# Mutating a minibinder against a Weissella sigma factor

The target is a sigma-70 family RNA polymerase sigma factor from Weissella, possibly a single domain of it.

Target sequence: MNIQAIRKWLTTEWPRLLAMAHYNREYMYLPEPTGENSKFGHKIVSQVFEIFASMPYKQSNAFFLRYVLNLPLRDISAITGLTTKRNQQLLNIALANFGDAFKPIYDFSKQ

Starting binder sequence: MPLTSEERREKRRRIAELYQELYKKLRDSPDFDKIAEAVEYYKLAKSLKPGDLDEQIEALKKGIEILQ

The predicted pose of the binder on its target:
């Protein structure tokens, strides 16, 4: 699994998709789509959330804090009580699991 | 209405305790909707000036209350 391609996607395309879907970060609320762009964003964002919700909690918690709430690793380490290295390891495991489950939509192993 | 050095030290100790409580609730809560809301109060507390002790205490208490 190409972890670097997944990480690049999460830092470039993922924030754009959240914006297209009008994701409300304060309440983790994904509103009903009102147009073609928001419908596309809604579909992808919903599938990403379903994939991470199926993971062991420490993985989904770290992912949510880092990529949904945009907290830096320093803040995540303070919250989880784990080292920055350990949180990065959890994120890498979560990313690999995400890439495998996301393959029907986009195959990161071919990047 | 200046605080004494002892009063400031007491409030900073309280703030540290509130951060530790909020961290525990953020990492243990199964409710991601409430985590997102509480993180906004966490960010508020972190954005306040170091001397805004009562404001930091209030923000942290609100974040903790959300996660109860």
């Amino acid at each position: 699994m190409n972890i670097q391609a997944i990480r690049k996607w999460l830092t470039t395309e993922w924030p754009r998709l959240l914006a297209m879907a009008h994701y409300n970060r304060e309440y983790m609320y994904l509103p009903e789509p009102t147009g073609e762009n928001s419908k596309f964003g809604h579909k992808i964002v919903s599938q990403v959330f379903e994939i991470f919700a199926s993971m062991p909690y420490k993985q989904s918690n770290a992912f949510f804090l880092r990529y949904v709430l945009n907290l830096p690793l320093r803040d995540i380490s303070a919250i989880t009580g784990l080292t920055t290295k350990r949180n990065q390891q959890l994120l890498n495991i979560a990313l690999a699991n995400f890439g495998d489950a996301f393959k029907p939509i986009y195959d990161f192993s071919k990047q | 209405m200046p605080l004494t050095s002892e009063e400031r030290r007491e409030k900073r100790r309280r703030i540290a305790e509130l951060y530790q409580e909020l961290y525990k609730k953020l990492r243990d809560s199964p409710d991601f909707d409430k985590i997102a809301e509480a993180v906004e109060y966490y960010k508020l507390a972190k954005s306040l000036k170091p001397g805004d002790l009562d404001e930091q205490i209030e923000a942290l208490k609100k974040g903790i209350e959300i996660l109860q």

All structures and effects on binding described here are computed predictions, not measurements.

## Y23F + K43A

Here the binder mutations Y23F + K43A greatly lower predicted binding, so the starting design remains the running best. Binder Y23, in helix 1, rests against target A78 and I79. Binder K43, in helix 2, lies against target L71 and hydrogen-bonds to the backbone of target L69. Phenylalanine keeps the ring but lacks the hydroxyl, while alanine cannot donate lysine's hydrogen bond. The variant has no reliable bound structure, and either loss could be responsible.

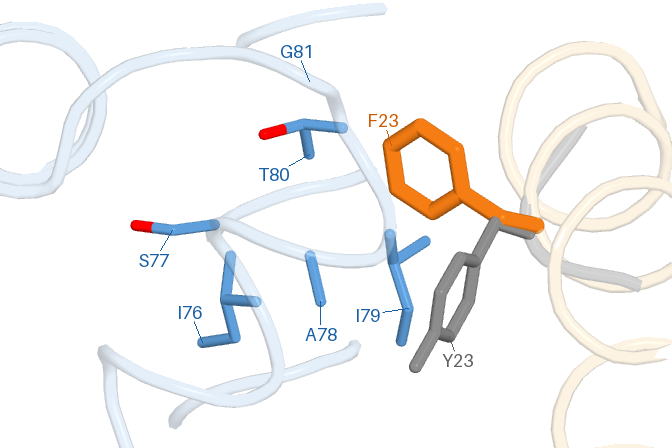
Y23F overlaid on the earlier pose near target A78, I79 and T80, with the old side chain gray, the new one orange and target residues blue. Only one of the repeated predictions is pictured each time, with dashes for its possible hydrogen bonds; only those that persist from model to model count as bonds in the text.

## D33Q + Y42Q

The predicted interface for D33Q + Y42Q is far worse than that of the running best. In binder helix 2, D33 touches target Y27 and M28, while Y42 lies against target L71 and hydrogen-bonds to target D75. Glutamine can form hydrogen bonds but lacks tyrosine's reach and broad face. That may matter, although the variant cannot be placed with confidence.

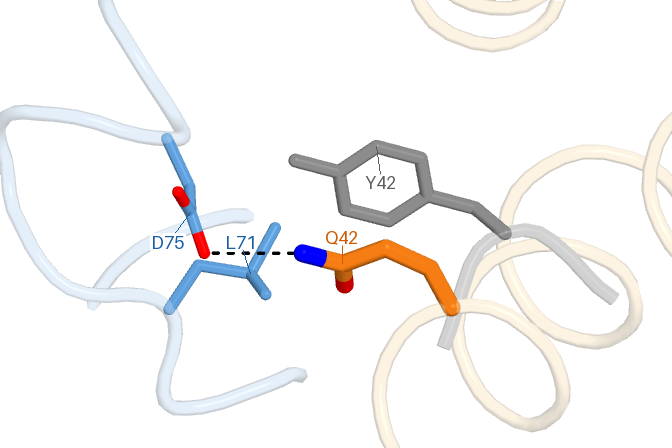
Y42Q beside target L71 and D75.

## Y23I + E40K

Following Y23I + E40K, the modelled complex is much less stable. Isoleucine puts a shorter, branched side chain where the binder's ring meets target A78 and I79. E40K reverses a charge on helix 2, at a position with no consistent target contact. Lost ring packing is a plausible cause, but no dependable pose emerges to confirm it.

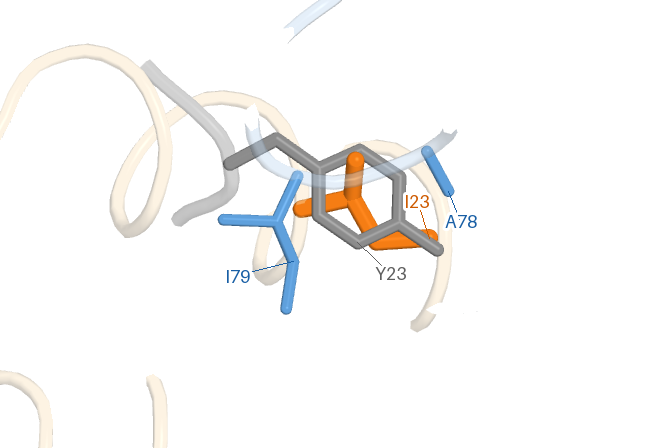
Y23I beside target A78 and I79.

## A36L + E40Y

Under A36L + E40Y, the interface is expected to become much weaker. Binder A36, in helix 2, sits against target R25 and F64, whereas binder E40 has no lasting partner. Both mutations add bulk, and one removes a charge. The binding arrangement becomes uncertain, so the contacts cannot show which side chain fits poorly.

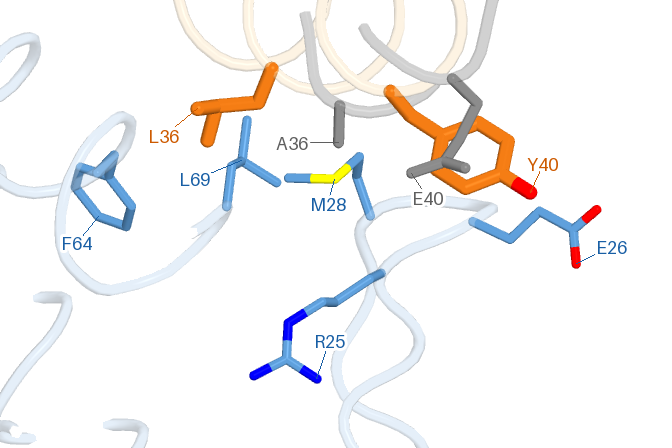
A36L + E40Y near target R25, E26, M28, F64 and L69.

## Y23F + V39Y

Predicted binding after Y23F + V39Y is far weaker, and the starting design is still the running best. Binder V39, in helix 2, nestles against target L69 and L71, a natural match for a small nonpolar side chain. Tyrosine may crowd these leucines. However, the variant lacks a trustworthy pose and also loses the hydroxyl of binder Y23.

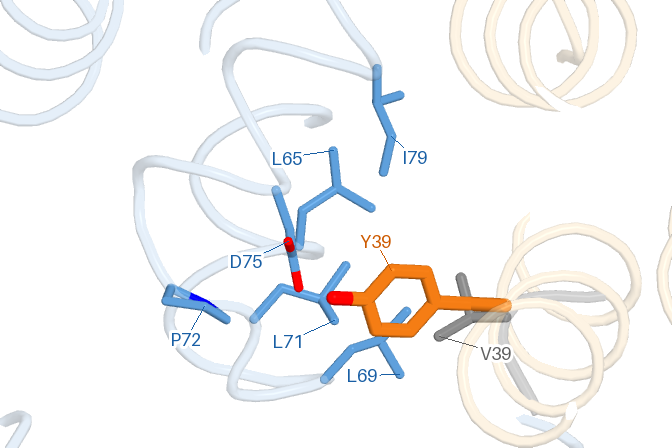
V39Y overlaid on the earlier pose near target L65, L69, L71 and D75.

## P30R + E40K

Here P30R + E40K raises predicted binding, and both mutations pass into the running best. In the binder loop after helix 1, P30 has no consistent contact, but R30 lies against target Y57. Binder K40 just grazes target E26. Nearby, binder R27 trades a backbone hydrogen bond with target Y57 for a bond to the backbone of target A78.

Arginine's flat, charged end suits an aromatic ring, and lysine complements glutamate. Either pairing could help, as could the backbone freedom gained by removing proline.

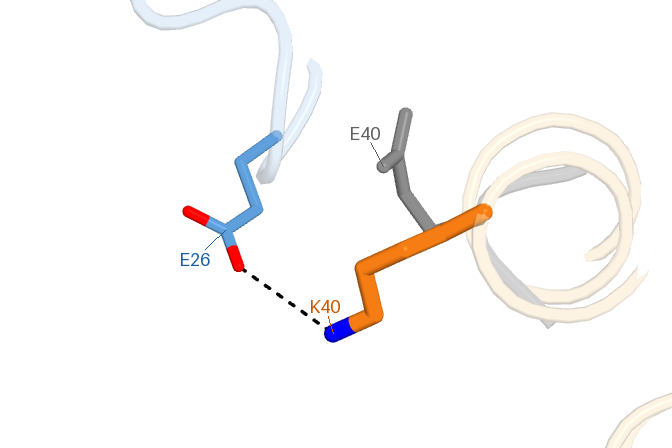
E40K beside target E26.

## F32Y + L44K

The computed interface for F32Y + L44K is worse than that of the new running best. Binder F32, early in helix 2, fits against target Y57, S60, N61 and F64. Tyrosine keeps only the two aromatic partners. Binder position 44, farther along the helix, makes no regular contact before or after, which suggests that the added hydroxyl disturbs the fit.

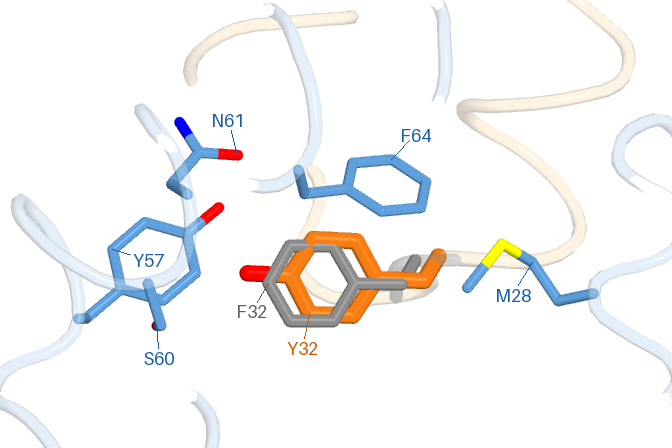
F32Y among target M28, Y57, S60, N61 and F64.

## F32Y + G63A

Following F32Y + G63A, the complex is predicted to be less stable. This time binder Y32 touches target Y57, N61 and F64 and hydrogen-bonds to target S60. Binder position 63, in helix 3, has no steady partner in either form. Two declines with different companion mutations point toward F32Y, perhaps because burying a hydroxyl costs more than a hydrogen bond repays.

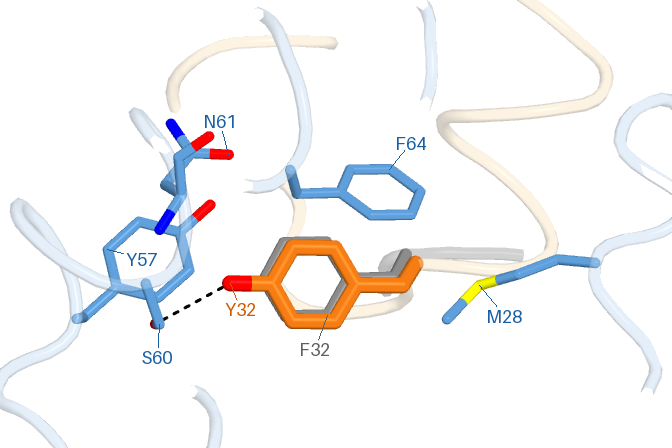
F32Y with target S60 and the surrounding M28, Y57, N61 and F64.

## R27V + F32T

Under R27V + F32T, the modelled interface becomes far weaker. From the end of helix 1, binder R27 hydrogen-bonds to the target backbone at A78, I79 and T80, which valine's side chain cannot do. Threonine also removes the binder ring that meets target Y57 and F64. Both changes may contribute to the absence of a convincing pose.

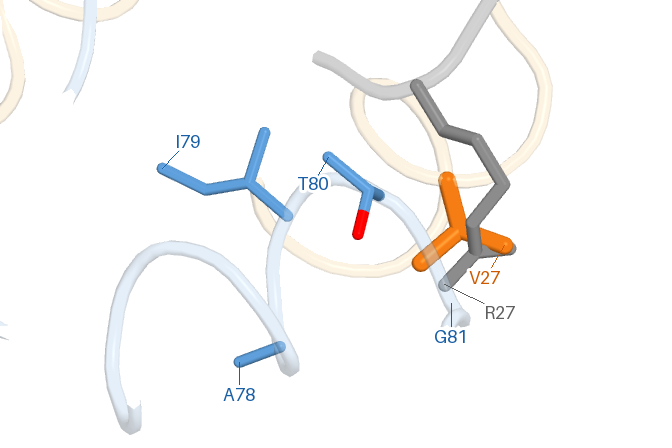
R27V near target A78, I79, T80 and G81.

## F32K + K46A

Binding after F32K + K46A is expected to be much weaker. Lysine at binder position 32 brings a charge to a partly aromatic patch, while alanine removes the salt bridge between binder K46, in helix 2, and target D75. With no reliable placement of the variant, the two costs cannot be separated.

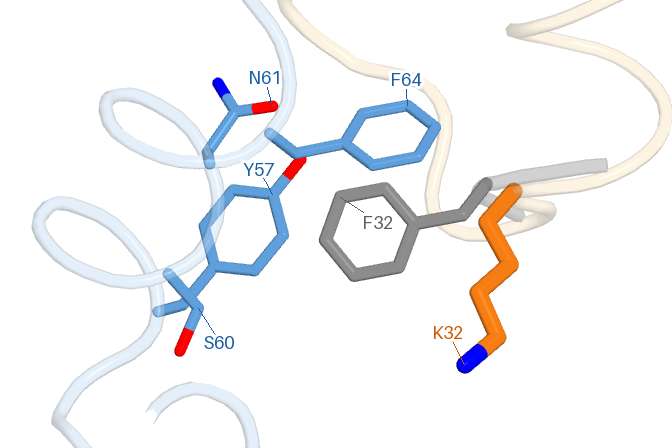
F32K overlaid on the earlier pose near target Y57, S60, N61 and F64.

## R30L + K40Y

Here R30L + K40Y sharply lowers computed binding. Binder L30 still meets target Y57, and binder Y40 still brushes target E26, although binder R27 loses its hydrogen bond to the backbone of target A78. These modest shifts hardly explain so large a decline. Removing positive charge at both positions may be part of the reason.

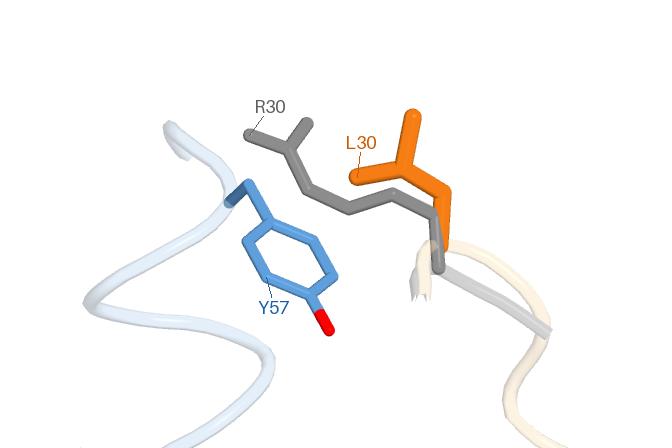
R30L beside target Y57.

## V39S + Y42R

The interface for V39S + Y42R is predicted to be far worse than that of the running best. Serine replaces the binder's nonpolar contact with target L69 and L71 by a small polar group. Arginine could in principle pair with target D75, as binder Y42 does through its hydroxyl, but no clear pose supports this. The patch probably needs nonpolar packing as well as polar partners.

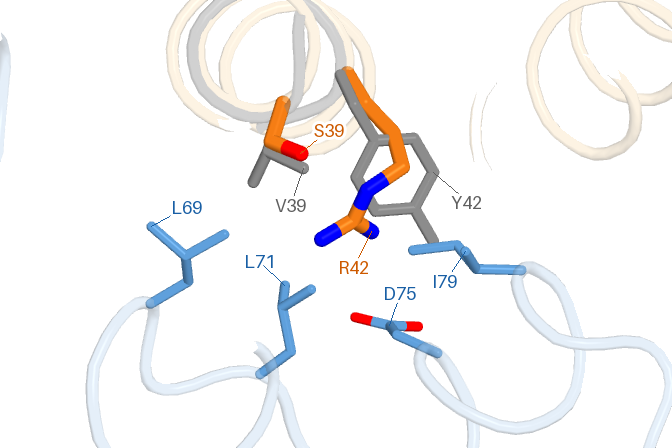
V39S + Y42R overlaid on the earlier pose near target L69, L71, D75 and I79.

## F32V + Y42K

Following F32V + Y42K, the computed complex is far less stable. Both mutations remove rings from binder helix 2. Valine stays nonpolar but offers less surface to target Y57 and F64, and lysine presents a flexible chain to target D75. The pose is unresolved, and the result hints that hydrophobicity and complementary charge do not suffice without the matching shapes.

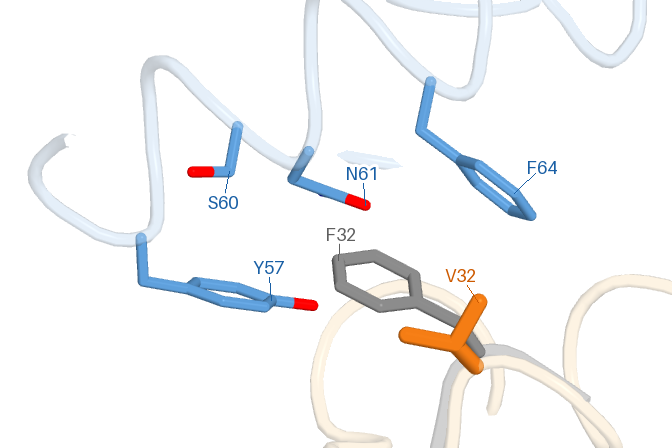
F32V overlaid on the earlier pose near target Y57, S60, N61 and F64.

## Y23L + D33N

Under Y23L + D33N, the predicted interface becomes much weaker. Binder L23 keeps the contacts with target A78 and I79, and binder N33 skims target M28 just as aspartate does. Binder R27 and A36 even gain contacts with target G81 and L69, respectively. The contacts do not explain this decline: keeping the same neighbors need not preserve the quality of a fit.

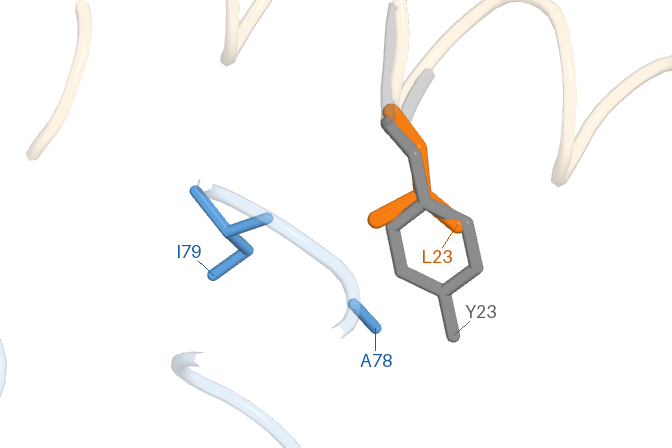
Y23L beside target A78 and I79.

## F32D + K43R

Modelled binding after F32D + K43R is far weaker. Aspartate is short, charged and costly to bury where the binder's phenyl ring meets target Y57 and F64. Arginine is the milder change, since it could still donate the hydrogen bond from binder position 43 to the backbone of target L69. F32D is thus the likelier cause, though the bound structure is uncertain.

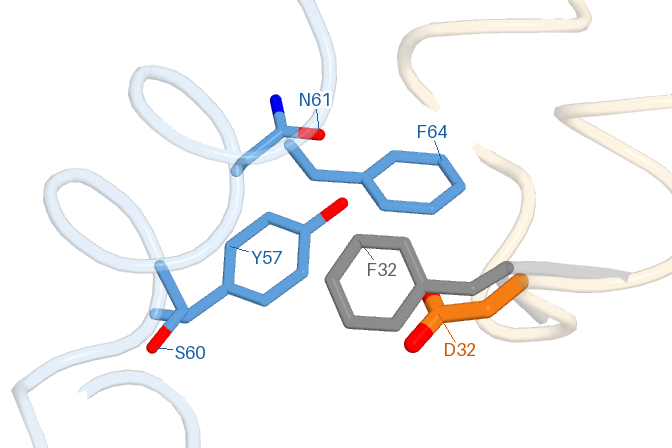
F32D overlaid on the earlier pose near target Y57, S60, N61 and F64.

## D33L + A36Y

Here D33L + A36Y greatly raises predicted binding, and the pair joins P30R + E40K in the running best. Beforehand, binder D33 and A36 reach only target M28, the aspartate just barely. Now binder L33 meets target Y23, Y29 and F49, and binder Y36 settles among target W14, L18, Y23, F64 and L69.

The neighbors adjust too. Binder F32 leaves target N61 and gains target F49 and F52, while binder L26 forms a backbone hydrogen bond to target N61. Binder R27 gives up its bond to target A78. The gain probably comes from covering a broad, aromatic-rich surface, though neither mutation can take sole credit. The earlier result with A36L + E40Y evidently does not mean that position 36 must stay small.

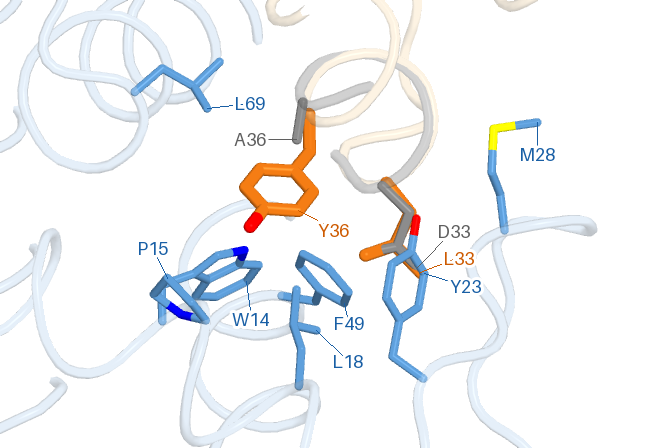
D33L + A36Y, with the old binder overlaid on the new pose, near target W14, L18, Y23, F49 and L69.

## L33E + Y36A

The modelled interface for L33E + Y36A is far worse than that of the running best. Binder E33 only grazes target M28, and binder A36 reaches just target M28 and F64. Binder F32 retreats from target F49 and F52 to target N61, and binder L26 loses its hydrogen bond there. Restoring an acid and an alanine thus undoes the broader packing, which supports the inference that this pair of positions works by burying nonpolar surface.

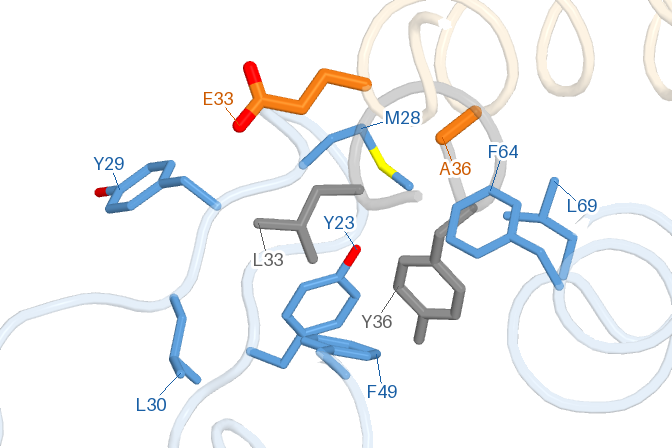
L33E + Y36A near target Y23, M28, Y29, F49, F64 and L69.

## Y23P + E37Q

Following Y23P + E37Q, the complex is expected to be much less stable, and neither mutation is kept. Proline tends to disrupt helices, and binder P23 scarcely reaches target A78 and I79. Binder E37, in helix 2, forms a salt bridge with target R25, hydrogen-bonds to target Y23 and touches target M28, whereas neutral glutamine holds none of these contacts. The pose also shifts, separating binder F32 from target F49 and breaking the bond between binder L26 and target N61. Helix distortion and lost charge pairing may both contribute.

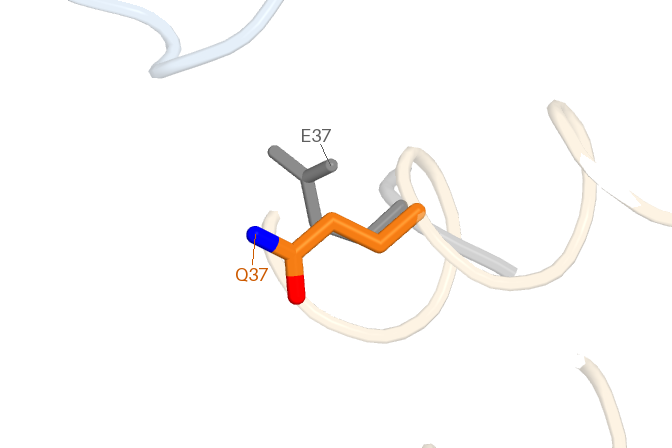
E37Q, with the old binder overlaid on the new pose and no target residue near enough to be drawn.

## P30R + D33L + A36Y + E40K

The best design overall carries these four mutations. It has a confidently modelled interface and is predicted to bind far better than the starting design.

Final binder sequence: MPLTSEERREKRRRIAELYQELYKKLRDSRDFLKIYEAVKYYKLAKSLKPGDLDEQIEALKKGIEILQ

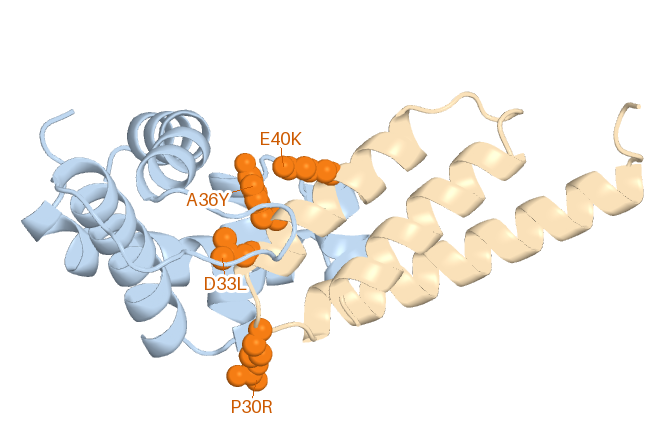
The whole final complex, with the target pale blue, the binder pale orange and the side chains that differ from the start as orange spheres.

The predictions favor a large hydrophobic center on binder helix 2, where F32, L33 and Y36 cover target W14, L18, Y23, Y29, F49, F52 and F64. Farther along the helix, they favor keeping a compact nonpolar V39 against target L69 and L71, and an aromatic Y42 that hydrogen-bonds to target D75.

Around this center, binder E37 and K46 supply charges opposite to target R25 and D75. The long donors R27 and K43 reach the target backbone, binder Y23 covers target A78 and I79, and binder R30 meets target Y57. The case for binder K40 is less clear, since it ends up near the like charge of target R25.

Because every mutation comes paired with another, preferences at single positions remain inferences. With that limit, the predictions argue against smaller or more polar replacements for binder F32, against replacing its tyrosines at 23 and 42, and against combining an acid at 33 with alanine at 36.